# Shaping a minibinder for an ArsR family regulator

The target is an ArsR family transcriptional regulator from Rhodobacterales: MKNSEDPMDKIKQRHRVLAILRFLDRSPDYRTNIEVLSDWHAHLALSGSKDQLVQQCRALESVGFLKLSELGEVVILALTEAGYDVARGMVFNDLVERPGLECPY

The starting binder has 66 residues: MTVEEMLDFVKSKVKEFFGDDDDSLAERILSKAKEIFDNANMSEDDKFSLLKSYLTLVELIYEYRN

The two are predicted to dock like this:
């Protein structure tokens, strides 16, 4: 028996990550929060748990694409210059789906 | 612009994009924002930033649908 990952789930997770970075890039101050991103993912039919969302944001922080901070119970996300480059498809990263013509966001 | 003026602006944008008779999206956003304001004890600047995030959400949903 092997632990296998659903290939479609991996694609969904890469799209969830791209949607995070694209949302931040399109935000006027390059900042948002977990609650807004959760709503955005739900609208795109990319829903997951808030724990999943936080873990994805922490992974993006660990590779330098965003900064995560806390204001009380609110988790704030801020896009970095490196994240900006990935969001716009100027730099490729395996965690992030490539923004393409078929990507509606 | 004040937080109250920004709240009104977000509400007006939802009505502009999605119609006066469909208040469910506007009400959910405003209710959620107020809940966060109360629970996080946010400064005025932080409240304004939250509302900018919701404005971005509204604009992107509209673009996605159109």
């Amino acid at each position: 028996m092997k632990n296998s990952e659903d290939p479609m789930d991996k694609i969904k997770q890469r799209h969830r990550v791209l949607a995070i970075l694209r949302f931040l890039d399109r935000s006027p101050d390059y900042r948002t929060n977990i609650e807004v991103l959760s709503d955005w993912h739900a609208h795109l039919a990319l829903s997951g748990s808030k724990d999943q969302l936080v873990q994805q944001c922490r992974a993006l922080e660990s590779v330098g694409f965003l900064k995560l901070s806390e204001l009380g119970e609110v988790v704030i996300l801020a896009l970095t210059e490196a994240g900006y480059d990935v969001a716009r498809g100027m730099v490729f990263n395996d965690l992030v789906e490539r923004p393409g013509l078929e990507c509606p966001y | 612009m004040t937080v109250e003026e920004m709240l009104d602006f977000v509400k007006s944008k939802v009505k502009e994009f999605f119609g006066d008779d469909d208040d469910s999206l506007a009400e959910r956003i405003l209710s959620k924002a107020k809940e966060i304001f109360d629970n996080a004890n946010m400064s005025e600047d932080d409240k304004f930033s939250l509302l900018k995030s919701y404005l971005t959400l509204v604009e992107l949903i509209y673009e996605y649908r159109n």

The site centers on a helical patch of the target containing Phe23, Val36, Trp40 and His43, bordered by charged Arg26, Glu35 and Asp39. Beside it lie a loop (Ser27 to Asp29) and strands carrying Arg31, Thr32 and Leu71. The binder's third helix lies across this surface.

Every structure and outcome here comes from prediction, with nothing measured at the bench. Each trial mutates the parent, the best binder so far, and only an improvement replaces it.

## The central patch and the scaffold behind it

Problem: What comes of tyrosine in place of both Leu57 and Leu60, with leucine in place of Ile61?

Solution: A large predicted loss. In the parent, these third-helix residues together cover the target's Phe23, Trp40 and His43. The mutant cannot be placed reliably; the bulkier tyrosines may not fit, though no mutation is tested alone here.

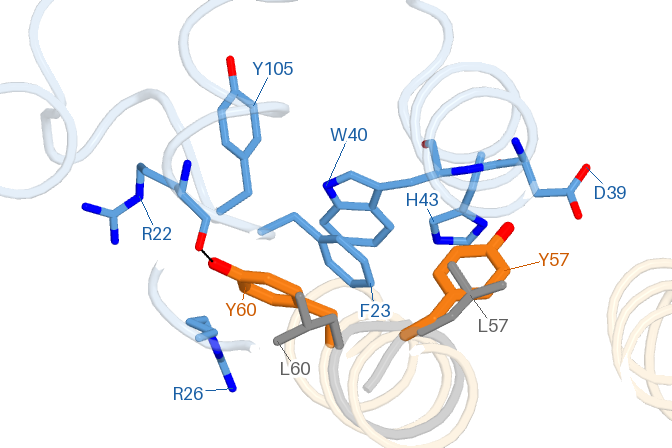
Tyrosines (orange) in place of Leu57 and Leu60 (gray), with target residues including Phe23 and Trp40 in blue. The close-ups each come from a single predicted structure, whose polar contacts are dashed; the text goes by what most predictions agree on, which may be fewer bonds.

Problem: What does valine in place of Phe17 do in the first helix?

Solution: Computed binding goes down. Neither side chain steadily touches the target, but binder Arg65 loses contact with target His43 while contacts form elsewhere. Altered packing within the binder may be responsible.

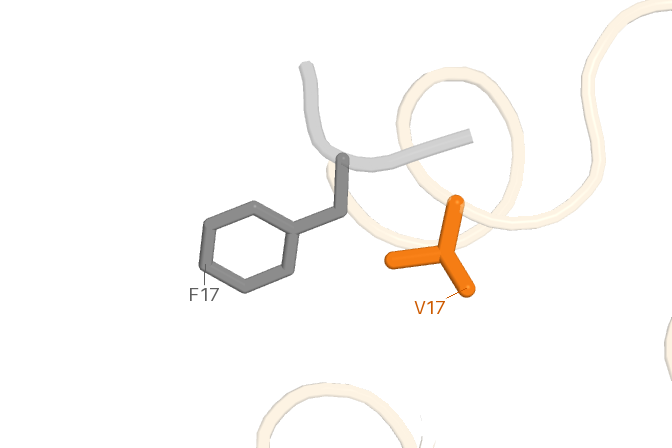
Valine in place of Phe17, with no target residue nearby.

Problem: How about threonine in place of Ser43, in a binder loop?

Solution: Predicted binding is essentially unchanged. Neither residue makes lasting contact with the target, and serine stays.

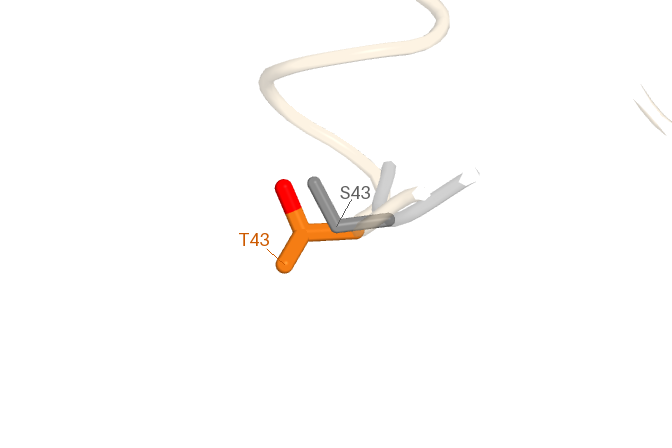
Threonine in place of Ser43, with no target residue nearby.

Problem: What follows from phenylalanine in place of Ile36, methionine in place of Tyr54 and tyrosine in place of Thr56?

Solution: The calculation strongly disfavors them. The new phenylalanine reaches target Val74 and the new tyrosine spreads onto target Arg26, Ser27 and Pro28. However, methionine only grazes target Val36, and binder Glu63 loses its salt bridge to target Arg26. Touching more residues need not mean fitting better.

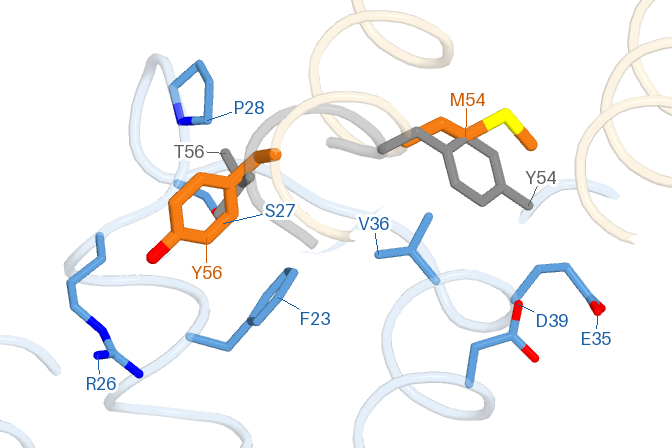
Tyrosine in place of Thr56 and methionine in place of Tyr54, near target Phe23, Arg26 and Val36.

## Around the target's His43

Problem: What happens with arginine in place of Asp21, phenylalanine in place of Leu25 and glutamine in place of Asn66?

Solution: A predicted gain, and all three enter the parent. Phe25, on the binder's second helix, now rests against target His43, which binder Tyr64 and Arg65 release. Ring packing may help, but the other two mutations could contribute without touching the target.

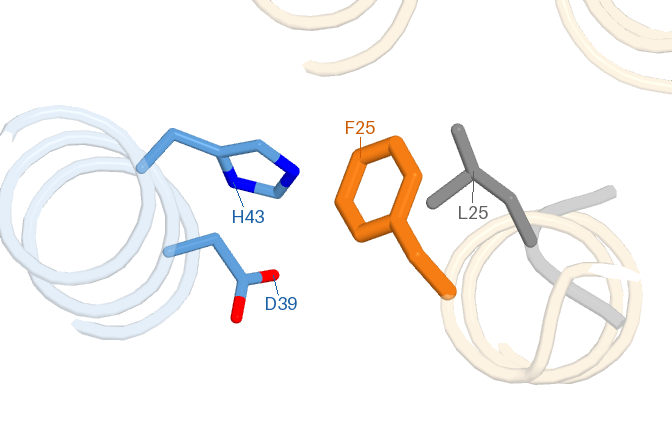
Phenylalanine in place of Leu25 near target Asp39 and His43, with the old binder overlaid on the new pose.

Problem: Does valine in place of Ile61 matter?

Solution: Computed binding holds level, so isoleucine stays. The smaller valine still reaches target Trp40 and His43, suggesting that the extra carbon is dispensable.

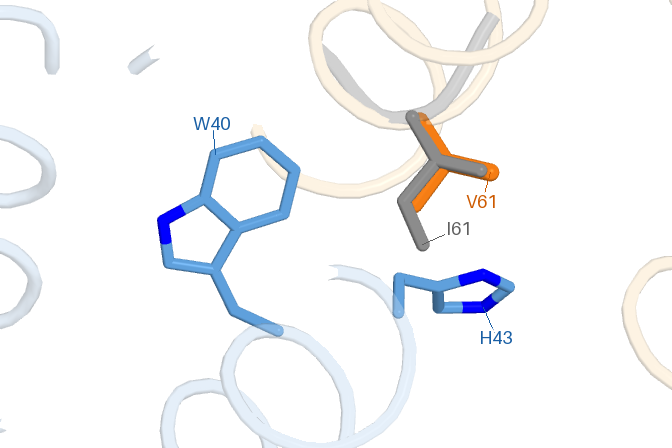
Valine in place of Ile61, beside target Trp40 and His43.

Problem: And leucine in place of Ile61?

Solution: Predicted binding is much weaker. Leucine meets the same target residues, but binder Leu57 parts from target Asp39 and binder Glu63 from target Arg26. Isoleucine and valine both branch next to the backbone, so that shape may be what this position needs.

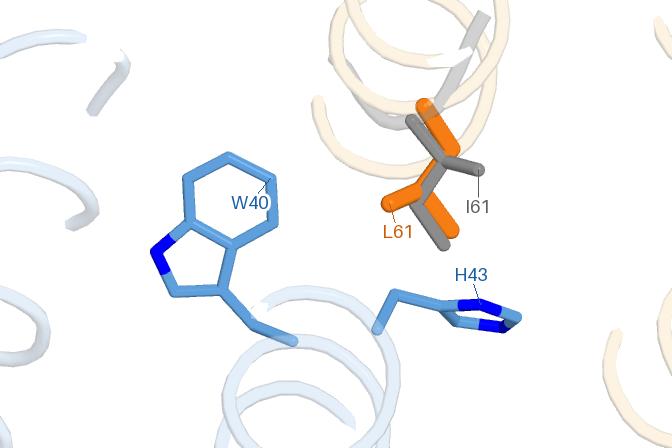
Leucine in place of Ile61, beside target Trp40 and His43.

## The second helix and the polar edge

Problem: What does alanine in place of Asp23 do in the binder's second helix?

Solution: Computed binding goes up, and alanine is kept. Neither residue has a steady target contact, so the effect seems indirect, perhaps through alanine's preference for helices. Binder Met42, Asp46 and Ser49 gain contacts with target Val74, Arg31 and Asp29 respectively, although binder Glu63 loses its salt bridge.

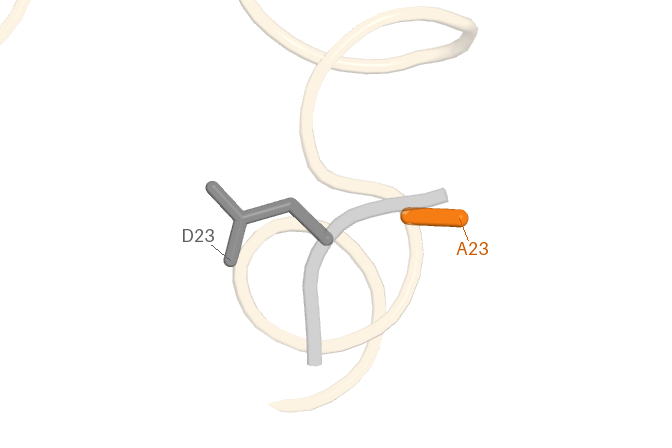
Alanine in place of Asp23, with no target residue nearby.

Problem: What about glycine in place of Ser53, in the third helix?

Solution: The predicted loss is large. Serine hydrogen bonds to target Thr32, whereas glycine only brushes the surface. Binder Asp46 and Ser49 also lose their polar bonds to target Arg31. Glycine has no hydroxyl to offer and may loosen the helix.

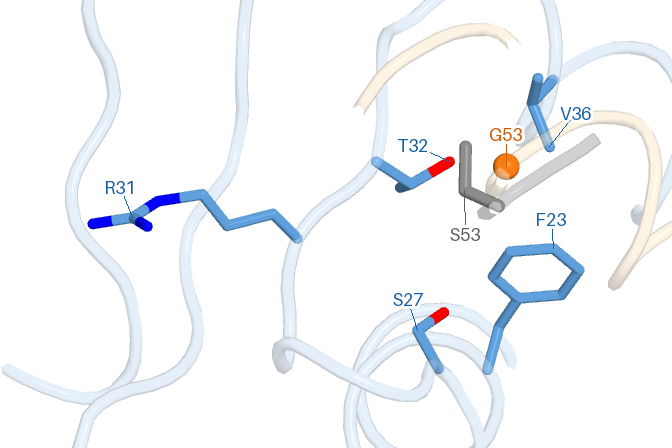
Glycine in place of Ser53, near target Arg31 and Thr32.

## Along the third helix

Problem: How does the binder fare with tyrosine in place of Lys52, isoleucine in place of Leu57 and methionine in place of Tyr64?

Solution: Computed binding falls steeply. In the parent, Lys52 pairs with target Asp29, Leu57 sits in the hydrophobic center and Tyr64 lies against target His43. No dependable complex emerges for the mutant, leaving the cause unresolved.

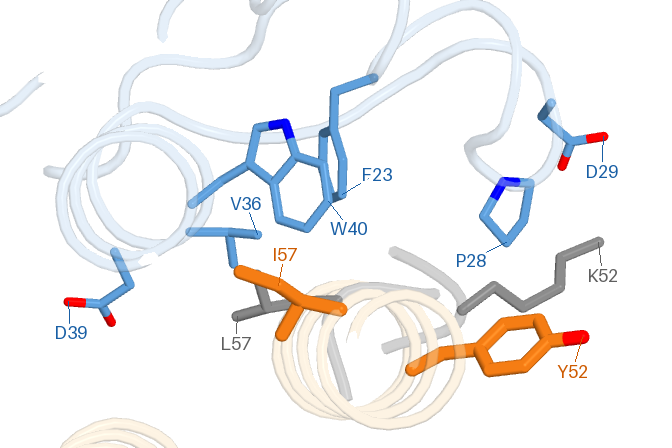
Isoleucine in place of Leu57 and tyrosine in place of Lys52, near target Phe23, Asp29 and Trp40.

Problem: What of lysine in place of Ser49, with glutamine in place of both Ser53 and Ile61?

Solution: This set is heavily disfavored by the calculation, and its docking is uncertain. The parent's serines hydrogen bond to target Asp29, Arg31 and Thr32. Longer side chains might crowd that edge, while polar glutamine may suit target Trp40 less well than isoleucine does.

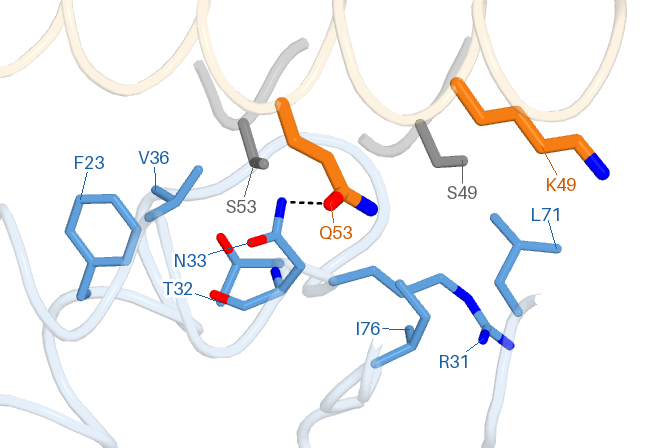
Glutamine in place of Ser53 and lysine in place of Ser49, near target Arg31 and Thr32.

Problem: What is the effect of serine in place of Tyr64?

Solution: Predicted binding is stronger, and serine joins the parent. Tyrosine's packing against target His43, Leu44 and Pro104 gives way to a hydrogen bond with that histidine. A small polar group seems to suit this end of the helix.

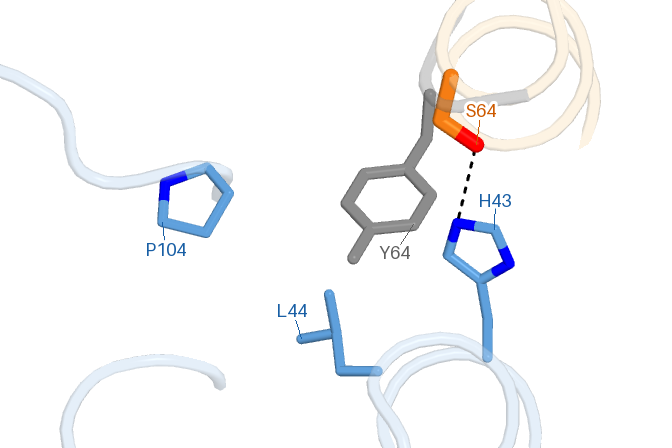
Serine in place of Tyr64, near target His43, Leu44 and Pro104.

Problem: What results from glutamine in place of Lys52, glycine in place of Ser53 and tyrosine in place of Ser64?

Solution: Together they are predicted to weaken binding greatly. The binder shifts, and these positions lose the salt bridge to target Asp29 and the hydrogen bonds to target Thr32 and His43. This agrees with the single mutations at 53 and 64.

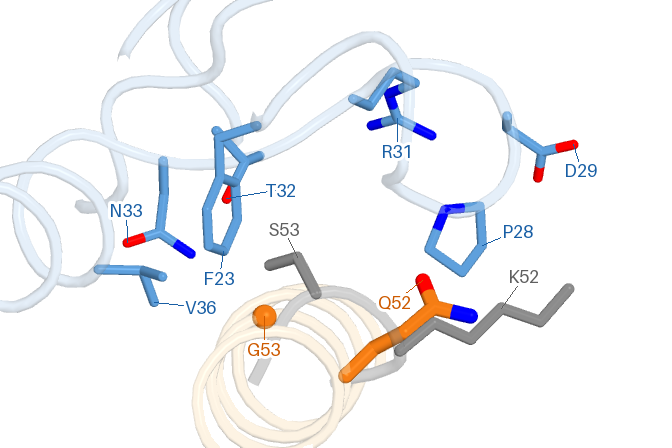
Glycine in place of Ser53 and glutamine in place of Lys52, near target Pro28, Asp29 and Thr32.

Problem: How about glutamate in place of both Ser49 and Lys52, plus asparagine in place of Arg65?

Solution: The calculation sees little difference, and the parent stands. Binder Glu49 forms a salt bridge to target Arg31 as binder Asp46 loses its own. Position 52 trades its bridge to target Asp29 for contact with target Pro28, and the asparagine skims target His43. These exchanges may cancel.

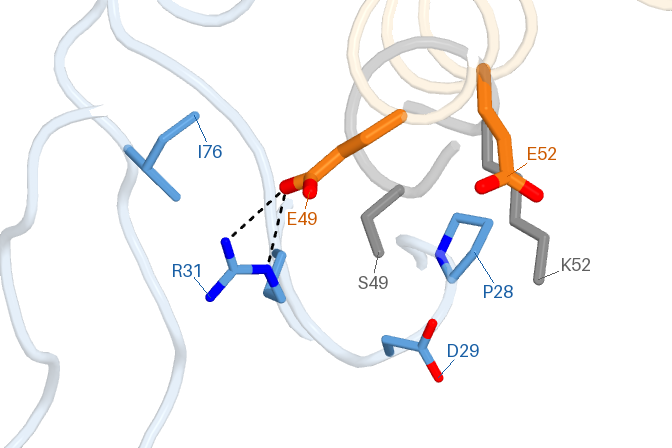
Glutamates in place of Ser49 and Lys52, near target Pro28, Asp29 and Arg31.

Problem: What does glycine in place of Ser53 do alone, now that the parent carries Ser64?

Solution: Computed binding again drops sharply. The hydrogen bond to target Thr32 disappears while contacts elsewhere persist, which points to the serine itself as important.

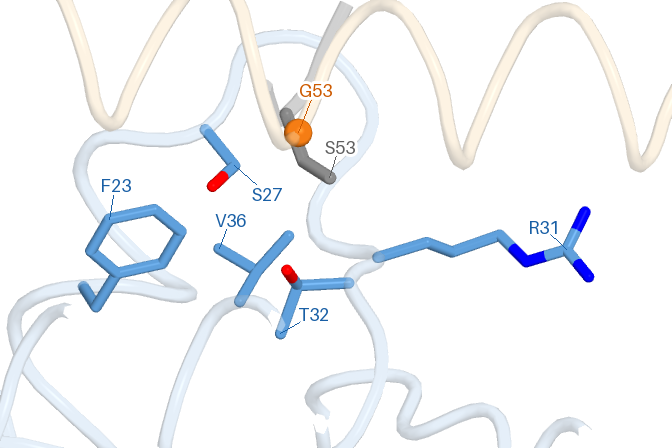
Glycine in place of Ser53, near target Phe23, Thr32 and Val36.

## The flanks and supporting helices

Problem: What comes of lysine in place of Arg28, asparagine in place of Lys52 and valine in place of Leu60?

Solution: Predicted binding is far weaker. Lysine preserves the salt bridge to target Asp39, but asparagine gives up the one to target Asp29, and binder Lys32 and Asp46 each lose a bridge too. Valine still touches target Phe23, Arg26 and Trp40, perhaps less snugly. The blame cannot be assigned to one mutation.

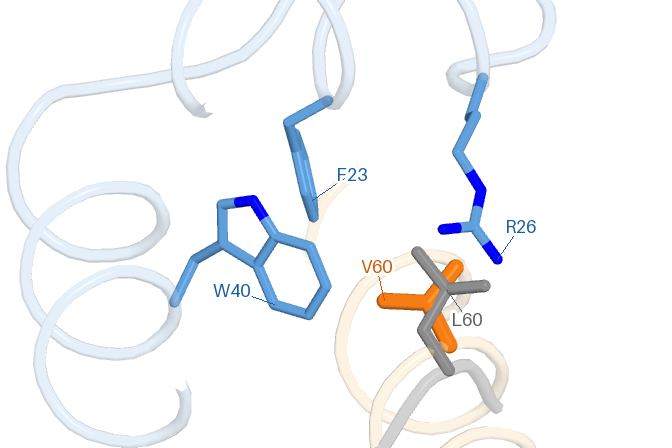
Valine in place of Leu60, beside target Phe23, Arg26 and Trp40.

Problem: Does leucine in place of Phe9, in the first helix, make a difference?

Solution: Computed binding stays about the same, so phenylalanine remains. Neither residue steadily contacts the target, though binder Lys32 loses its bridge to target Asp39.

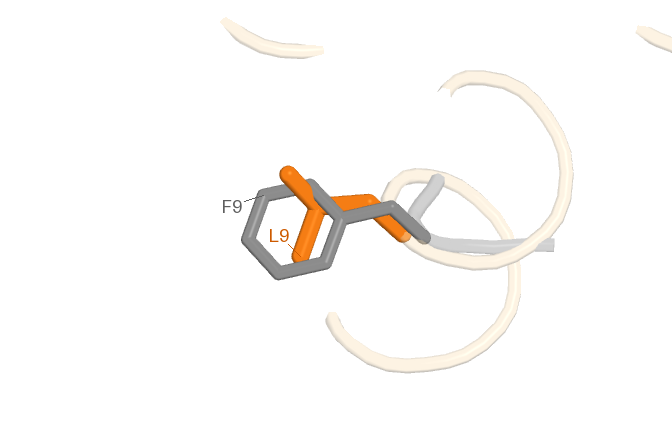
Leucine in place of Phe9, with no target residue nearby.

## The whole interface

The best design carries Arg21, Ala23, Phe25, Ser64 and Gln66, and its predicted binding is far stronger than the starting binder's: MTVEEMLDFVKSKVKEFFGDRDASFAERILSKAKEIFDNANMSEDDKFSLLKSYLTLVELIYESRQ

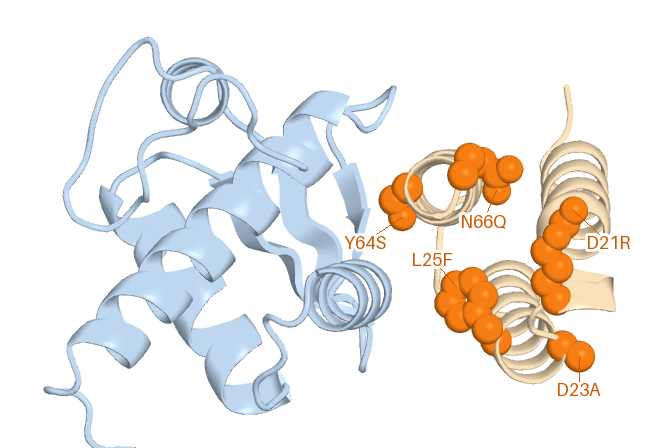
The final complex, with the target pale blue, the binder pale orange and side chains that differ from the start as orange spheres.

The predictions favor an aliphatic center, with binder Leu57 and Leu60 against target Phe23 and Trp40, and isoleucine or valine at 61. They also favor small hydrogen-bonding residues on either side: binder Ser53 for target Thr32, and binder Ser64 for target His43.

Around this center, the modelled binder pairs Arg28 and Lys32 with the target's Glu35 and Asp39 patch, Asp46 with target Arg31, and Lys52 with target Asp29. Some of these pairs can be traded without predicted cost. Away from the target, binder Ala23 is favored over aspartate and Phe17 over valine.

The calculation argues most clearly against glycine at 53 and leucine at 61. Replacing binder Leu57 or Leu60 also looks risky, though that evidence comes only from combined mutations.